# Editing a minibinder against a thioredoxin-like protein

The starting design is an 86-residue minibinder that lays its second and third helices against a thioredoxin-like protein from Polypteridae. Nothing here was measured at the bench: structures and outcomes alike are computed predictions.

Target sequence: MSYMLPHLHNGWQVDQAILSEEDRVVVIRFGHDWDPTCMKMDEVLYNIAEKVKNFAVIYLVDITEVPDFNKMYELYDPCTVMFFFRNKHIMIDLGTGNNNKINWPMEDNQEMIDIVETVYRGARKGRGLVVSPKDYSTKYRY

Starting design: DDELLERFRNANPEEQLEILVELYERLRERMQAEGGDSPEIREAMRLIRELINAILEAMRSGRFDERREEFREMFEEILRAIERIQ

Modelled complex:
Amino acid sequence: MSYMLPHLHNGWQVDQAILSEEDRVVVIRFGHDWDPTCMKMDEVLYNIAEKVKNFAVIYLVDITEVPDFNKMYELYDPCTVMFFFRNKHIMIDLGTGNNNKINWPMEDNQEMIDIVETVYRGARKGRGLVVSPKDYSTKYRY
Amino acid sequence: DDELLERFRNANPEEQLEILVELYERLRERMQAEGGDSPEIREAMRLIRELINAILEAMRSGRFDERREEFREMFEEILRAIERIQ
């Protein structure tokens, strides 16, 4: 499924993808196409891409090929999904203690759609932090 | 900056989060402009994320007011970290 989504291959391309969208959320999955956690996340991202295309665009980034963001965003997990809107990093309170990223294998298409839509609605209002429609603290809290 | 600290100290939790999110985004933009690798900016951003998480947890548990002094101290640390960037 990962090969079906667009990839960004250097830091310049990542910056340009984030800058290029005036009215859509830029969703970036950082990780590796071969990682089992990423494969699960990428299946969900692939399945929703057409459904969310009016308000989101999805890109994949290999964190070895593009190491530029690893330290800044602490991309030490096998899979990390982050959201950007109009060149702003949009944080989301998931109840997990990680408000800047999703770093577990999301397996439910509708849950991811709801998250992306929530990010979109809040970001359009000028918010840099939104609250997830579902609380994930009971499943993924460390 | 004493004015920013006083504003933060007097703020309700939603306003504290707005201040922190704005500071976070300003630092992120600065790191992009400087070529993306500043340990001082990364540390300030990390501290901001940590405080945002703590405030969100306090709001969920209903314990914001009892932790207000802790949050003020964490914010002072953030301001000191930002000063070191220069």

Binder helix 2 runs from Leu17, resting on target Leu129, past target His89 to Met31, resting on target Met72. Helix 3 lies alongside, with Arg42 near target Lys71, and Arg49 and Arg60 forming salt bridges to target Glu74 and Asp93, respectively.

Each mutant is made from, and compared with, the best design so far, called the reference. Residues belong to the binder unless marked as the target's.

## 1. What does p.Arg49Glu do on helix 3?

The modelled interface improves, and this mutant becomes the reference. Arg49 paired with target Glu74 and lay against target Asn100. Glu49 brings a like charge near Glu74 but hydrogen-bonds to Asn100, as Tyr24 now does in place of touching target His89. These bonds may outweigh the lost salt bridge, an outcome that charge alone would not suggest.

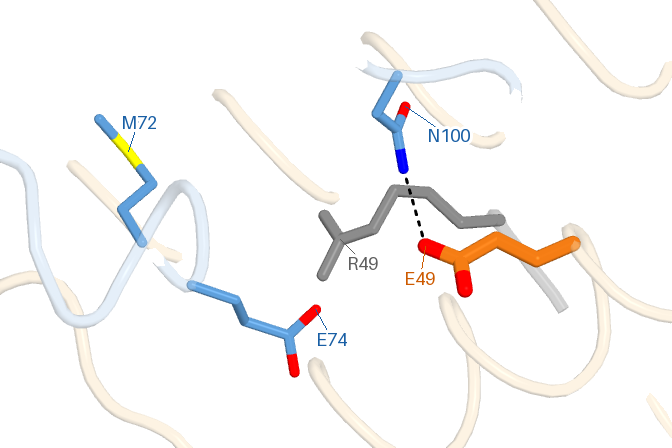
Close-up of p.Arg49Glu with target Met72, Glu74 and Asn100, showing the old side chain in gray, the new one in orange and target residues in blue. These views use one predicted model apiece and draw its polar contacts as dashes; the discussion ignores those that don't recur across predictions.

## 2. How does p.Arg42Leu fare?

The modelled interface deteriorates sharply, so the reference stays. In the reference, Arg42 on helix 3 only grazes target Lys71 and Glu74, and leucine just brushes Lys71. So small a contact change does not explain the result.

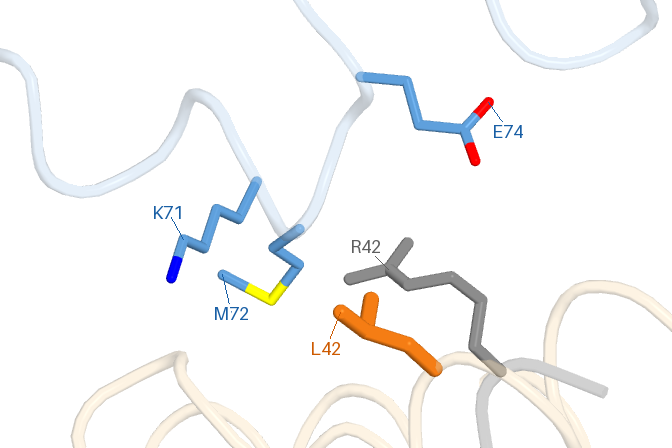
The p.Arg42Leu edit near target Lys71, Met72 and Glu74.

## 3. What about p.Arg42Thr at the same spot?

Again the modelled interface deteriorates, though less severely. Threonine makes no lasting target contact, and distant Leu17 slips off target Leu129. Both replacements are shorter and uncharged, so arginine's reach or charge may matter more than its faint contacts imply.

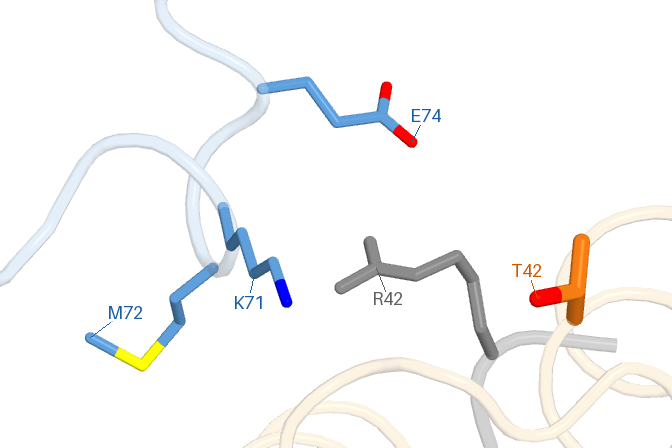
The p.Arg42Thr edit with target Lys71, Met72 and Glu74.

## 4. What follows from p.Arg42Tyr/p.Leu56Met?

The modelled interface deteriorates greatly. Tyr42 touches more than arginine did, lying against target Lys71, Met72 and Glu74 and hydrogen-bonding to the last. Further along helix 3, Met56 keeps leucine's contacts with target Asp93 and Leu129. Elsewhere, Tyr24 loses its bond to target Asn100. Neither edit can be blamed alone, but added local contact evidently guarantees nothing.

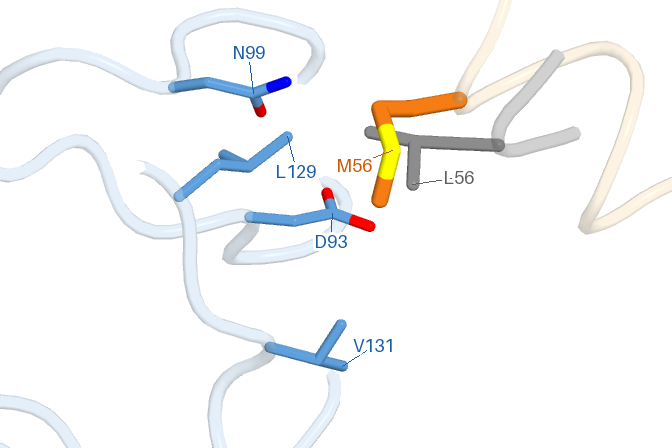
The p.Leu56Met edit beside target Asp93, Asn99 and Leu129.

## 5. How does p.Leu56His play out?

A large deterioration of the modelled interface follows. Histidine sits against target Asp93 and Leu129, as leucine did, and adds a hydrogen bond to Asp93, while Leu17 loses hold of target Leu129. A rigid polar ring may fit here less well than an aliphatic chain.

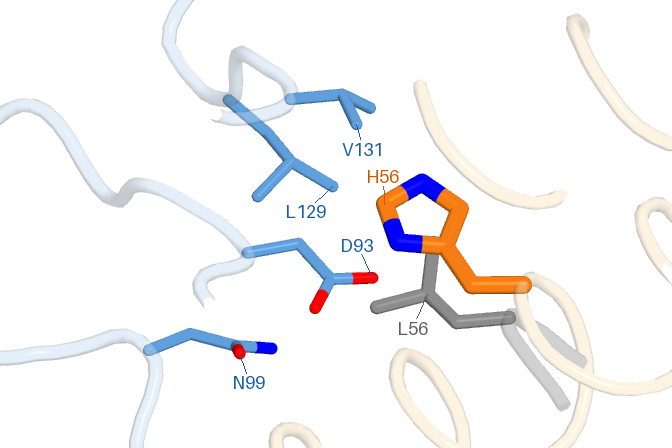
The p.Leu56His edit beside target Asp93, Asn99 and Leu129.

## 6. What does p.Met31Tyr do on helix 2?

The modelled interface improves, making this the new reference. Both side chains rest on target Met72, but a broad aromatic ring plausibly covers that methionine better. Other contacts shift too: Arg42 gains a hydrogen bond to the backbone of target Met72, and Tyr24 returns from target Asn100 to target His89.

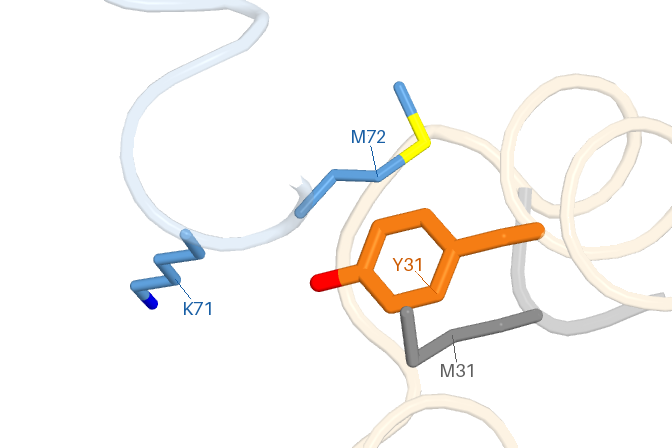
The p.Met31Tyr edit next to target Lys71 and Met72.

## 7. What comes of p.Glu29Leu/p.Gln32Arg?

The pair improves the modelled interface, and both edits are carried forward. On helix 2, Gln32 lay against target Met72. Arg32 keeps that contact, extends to target Phe69 and forms salt bridges with target Asp15 and Asp68. Leu29 merely skims target Asn87, where glutamate had no stable contact. Arginine's long stem and charged tip suit this greasy and acidic patch, making it the likelier contributor, though the edits are not tested apart.

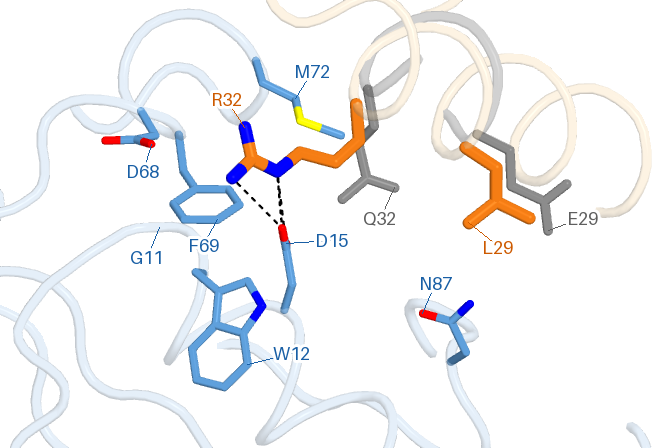
The p.Glu29Leu/p.Gln32Arg edits with target Asp15, Asp68, Phe69, Met72 and Asn87.

## 8. What is the effect of p.Arg28Met?

The modelled interface deteriorates, and the reference is retained. From helix 2, Arg28 lies against target Met72, Tyr73, Lys88 and His89, hydrogen-bonding to Tyr73 and the backbone of target Asn87. Methionine keeps only the packing with Met72 and Tyr73. The loss probably reflects its lack of a polar tip to tie these target loops to the binder.

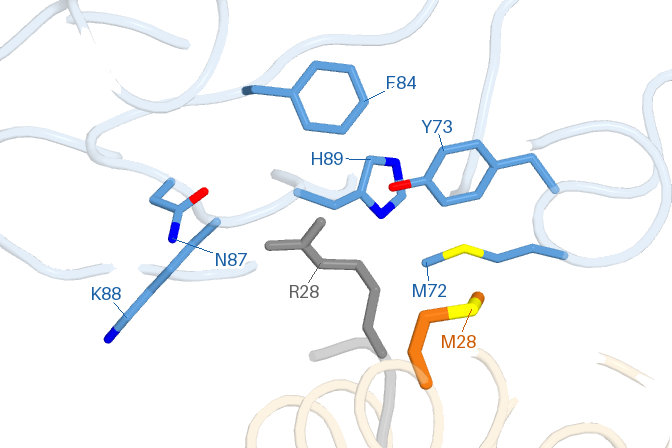
The p.Arg28Met edit among target Met72, Tyr73, Asn87, Lys88 and His89.

## 9. How does p.Arg32Leu/p.Arg42Trp compare?

This mutant's modelled interface deteriorates. Leu32 still touches target Phe69 and Met72 but cannot pair with target Asp15 and Asp68. Trp42 hydrogen-bonds to the backbone of target Lys71 instead of Met72, and Asp37 loses its salt bridge to that lysine. Lost charge pairing is a plausible cause, but either edit could be responsible.

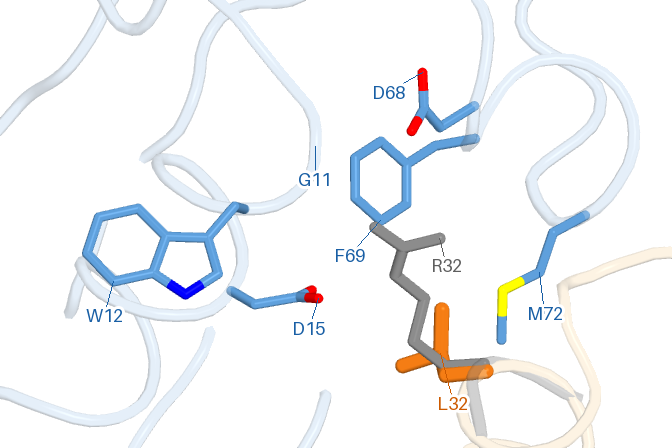
The p.Arg32Leu edit facing target Asp15, Asp68, Phe69 and Met72.

## 10. Where does p.Leu29His lead?

The modelled interface is essentially unchanged, so Leu29 stays. Histidine turns a glancing contact with target Asn87 into a hydrogen bond to its backbone. At the interface's edge, such a bond may do little more than replace one to water.

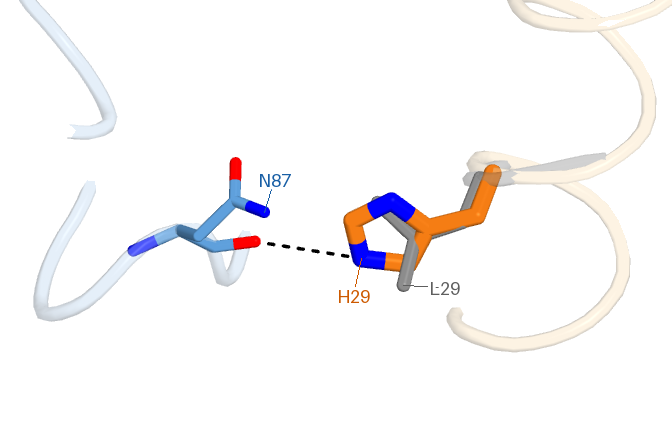
The p.Leu29His edit beside target Asn87.

## 11. What happens with p.Leu56Arg?

The modelled interface holds about level, and the edit is not adopted. Arginine preserves the packing against target Asp93 and Leu129 and adds a salt bridge to Asp93. Unlike histidine's ring, its flexible stem may stand in for leucine, so polarity itself seems acceptable here.

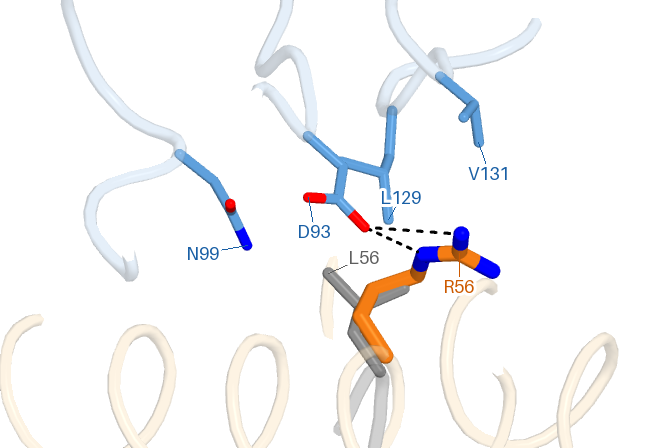
The p.Leu56Arg edit beside target Asp93, Asn99 and Leu129.

## 12. What does p.Leu17Ala/p.Asn53Ala change?

The modelled interface hardly changes, and the reference stands. Leu17 on helix 2 rested on target Leu129, and Asn53 on helix 3 against target Gly97. The alanines scarcely reach those residues, which suggests that neither contact bears much load.

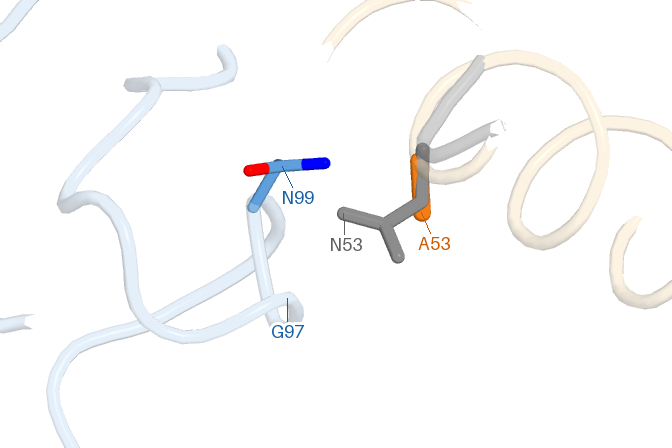
The p.Asn53Ala edit near target Gly97 and Asn99.

## 13. How does p.Arg28Tyr turn out?

Here the modelled interface deteriorates markedly. Tyrosine keeps the hydrogen bond to target Tyr73 and touches target His89, but gives up arginine's contacts with target Met72, Asn87 and Lys88. Arg32 also loses target Asp68 and Phe69. Like methionine, tyrosine misses the Asn87 backbone, and its stiff ring may additionally unsettle its neighbours.

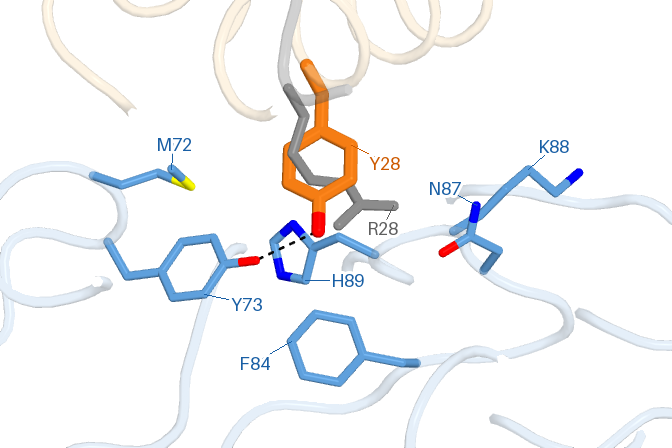
The p.Arg28Tyr edit among target Met72, Tyr73, Asn87, Lys88 and His89.

## 14. What results from p.Arg60Lys?

No real change appears in the modelled interface, and Arg60 remains. Lysine forms the same salt bridge from helix 3 to target Asp93, so either positive side chain appears to serve.

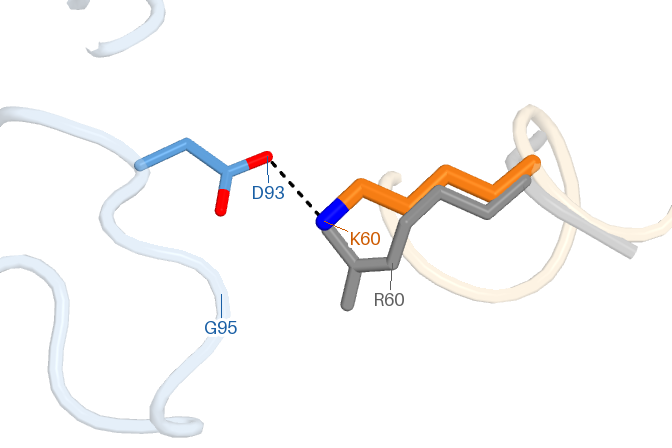
The p.Arg60Lys edit with target Asp93 and Gly95.

## 15. What does p.Arg32Glu/p.Leu56Ala bring?

The modelled interface deteriorates steeply. Glu32 still touches target Met72, but abandons arginine's salt bridges and puts a negative charge near target Asp15. Ala56 is too short to pack properly against target Asp93 and Leu129. Repulsion and lost packing could both contribute, and this mutant cannot separate them.

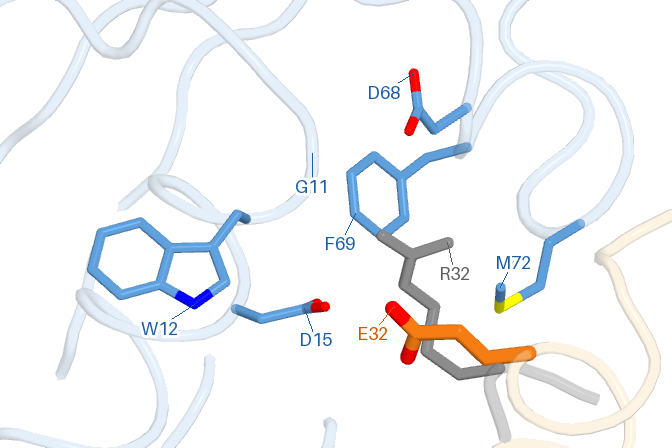
The p.Arg32Glu edit facing target Asp15, Asp68, Phe69 and Met72.

## 16. How does p.Tyr24His perform?

The modelled interface stays much the same, and tyrosine is kept. Histidine on helix 2 retains the contact with target Met91 but loses the hydrogen bond and packing with target His89. Those contacts with His89 therefore look dispensable.

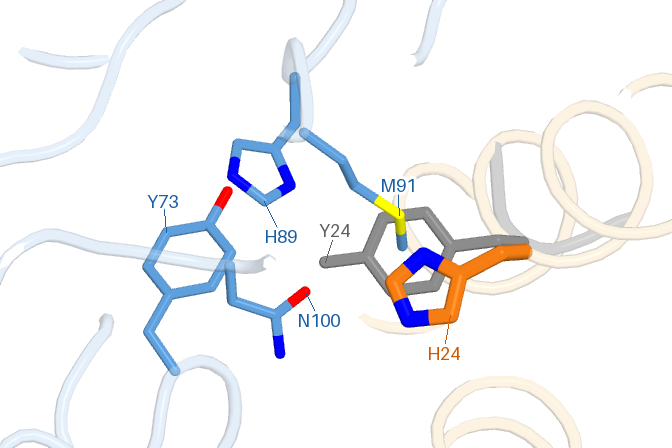
The p.Tyr24His edit with target Tyr73, His89, Met91 and Asn100.

## 17. What about p.Asp37Gln?

The edit leaves the modelled interface about where it was and is not carried forward. In the loop between helices 2 and 3, Asp37 formed a salt bridge with target Lys71, which neutral glutamine only brushes. That pairing probably adds little, as is common for exposed salt bridges.

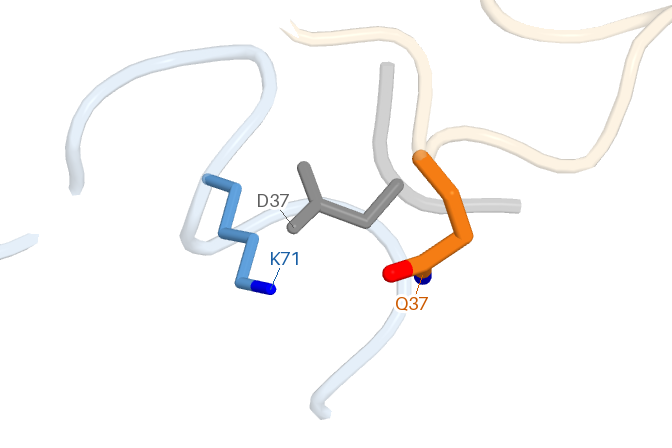
The p.Asp37Gln edit near target Lys71.

## 18. How does p.Val21Ala/p.Glu25Asn fare?

The modelled interface is roughly unaltered, so the reference stays. On helix 2, Ala21 meets target Gly128 as valine did. Asn25, like glutamate, lies against target Lys88 and hydrogen-bonds to the backbone of target His89. The smaller side chains apparently do the same jobs.

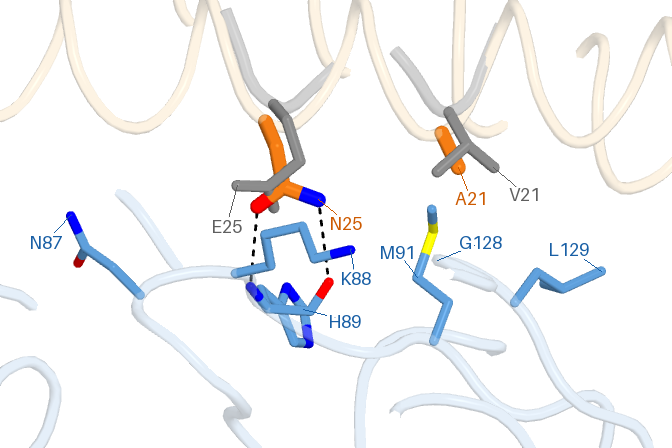
The p.Val21Ala/p.Glu25Asn edits with target Lys88, His89 and Gly128.

## What this target wants from a binder

The best design overall is mutant 7, carrying p.Glu29Leu/p.Met31Tyr/p.Gln32Arg/p.Arg49Glu. Its modelled interface improves greatly on the starting one and is predicted with confidence.

Final design: DDELLERFRNANPEEQLEILVELYERLRLRYRAEGGDSPEIREAMRLIEELINAILEAMRSGRFDERREEFREMFEEILRAIERIQ

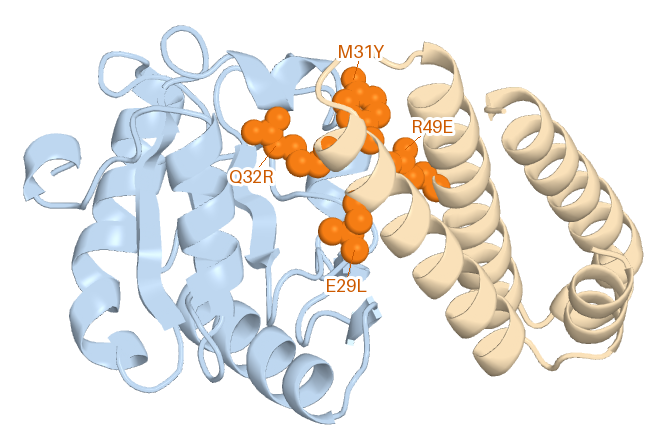
The whole final complex, with the target in pale blue, the binder in pale orange and the side chains that differ from the start as orange spheres.

The predictions favor an interface built around target Met72 and the nearby loops. Arg28 reaches target Tyr73 and the Asn87 backbone, and an aromatic Tyr31 covers target Met72. Arg32 pairs with target Asp15 and Asp68, although its evidence comes only from combined edits. On helix 3, they favor arginine at 42, glutamate at 49 beside target Asn100, and leucine or arginine at 56, against target Asp93 and Leu129.

Positions 17, 21, 24, 25, 29, 37, 53 and 60 tolerate the replacements tried. The predictions argue against methionine or tyrosine at 28, leucine or threonine at 42, histidine at 56 and, less certainly, losing the positive charge at 32. An extra hydrogen bond or salt bridge is not in itself a reason to expect tighter binding.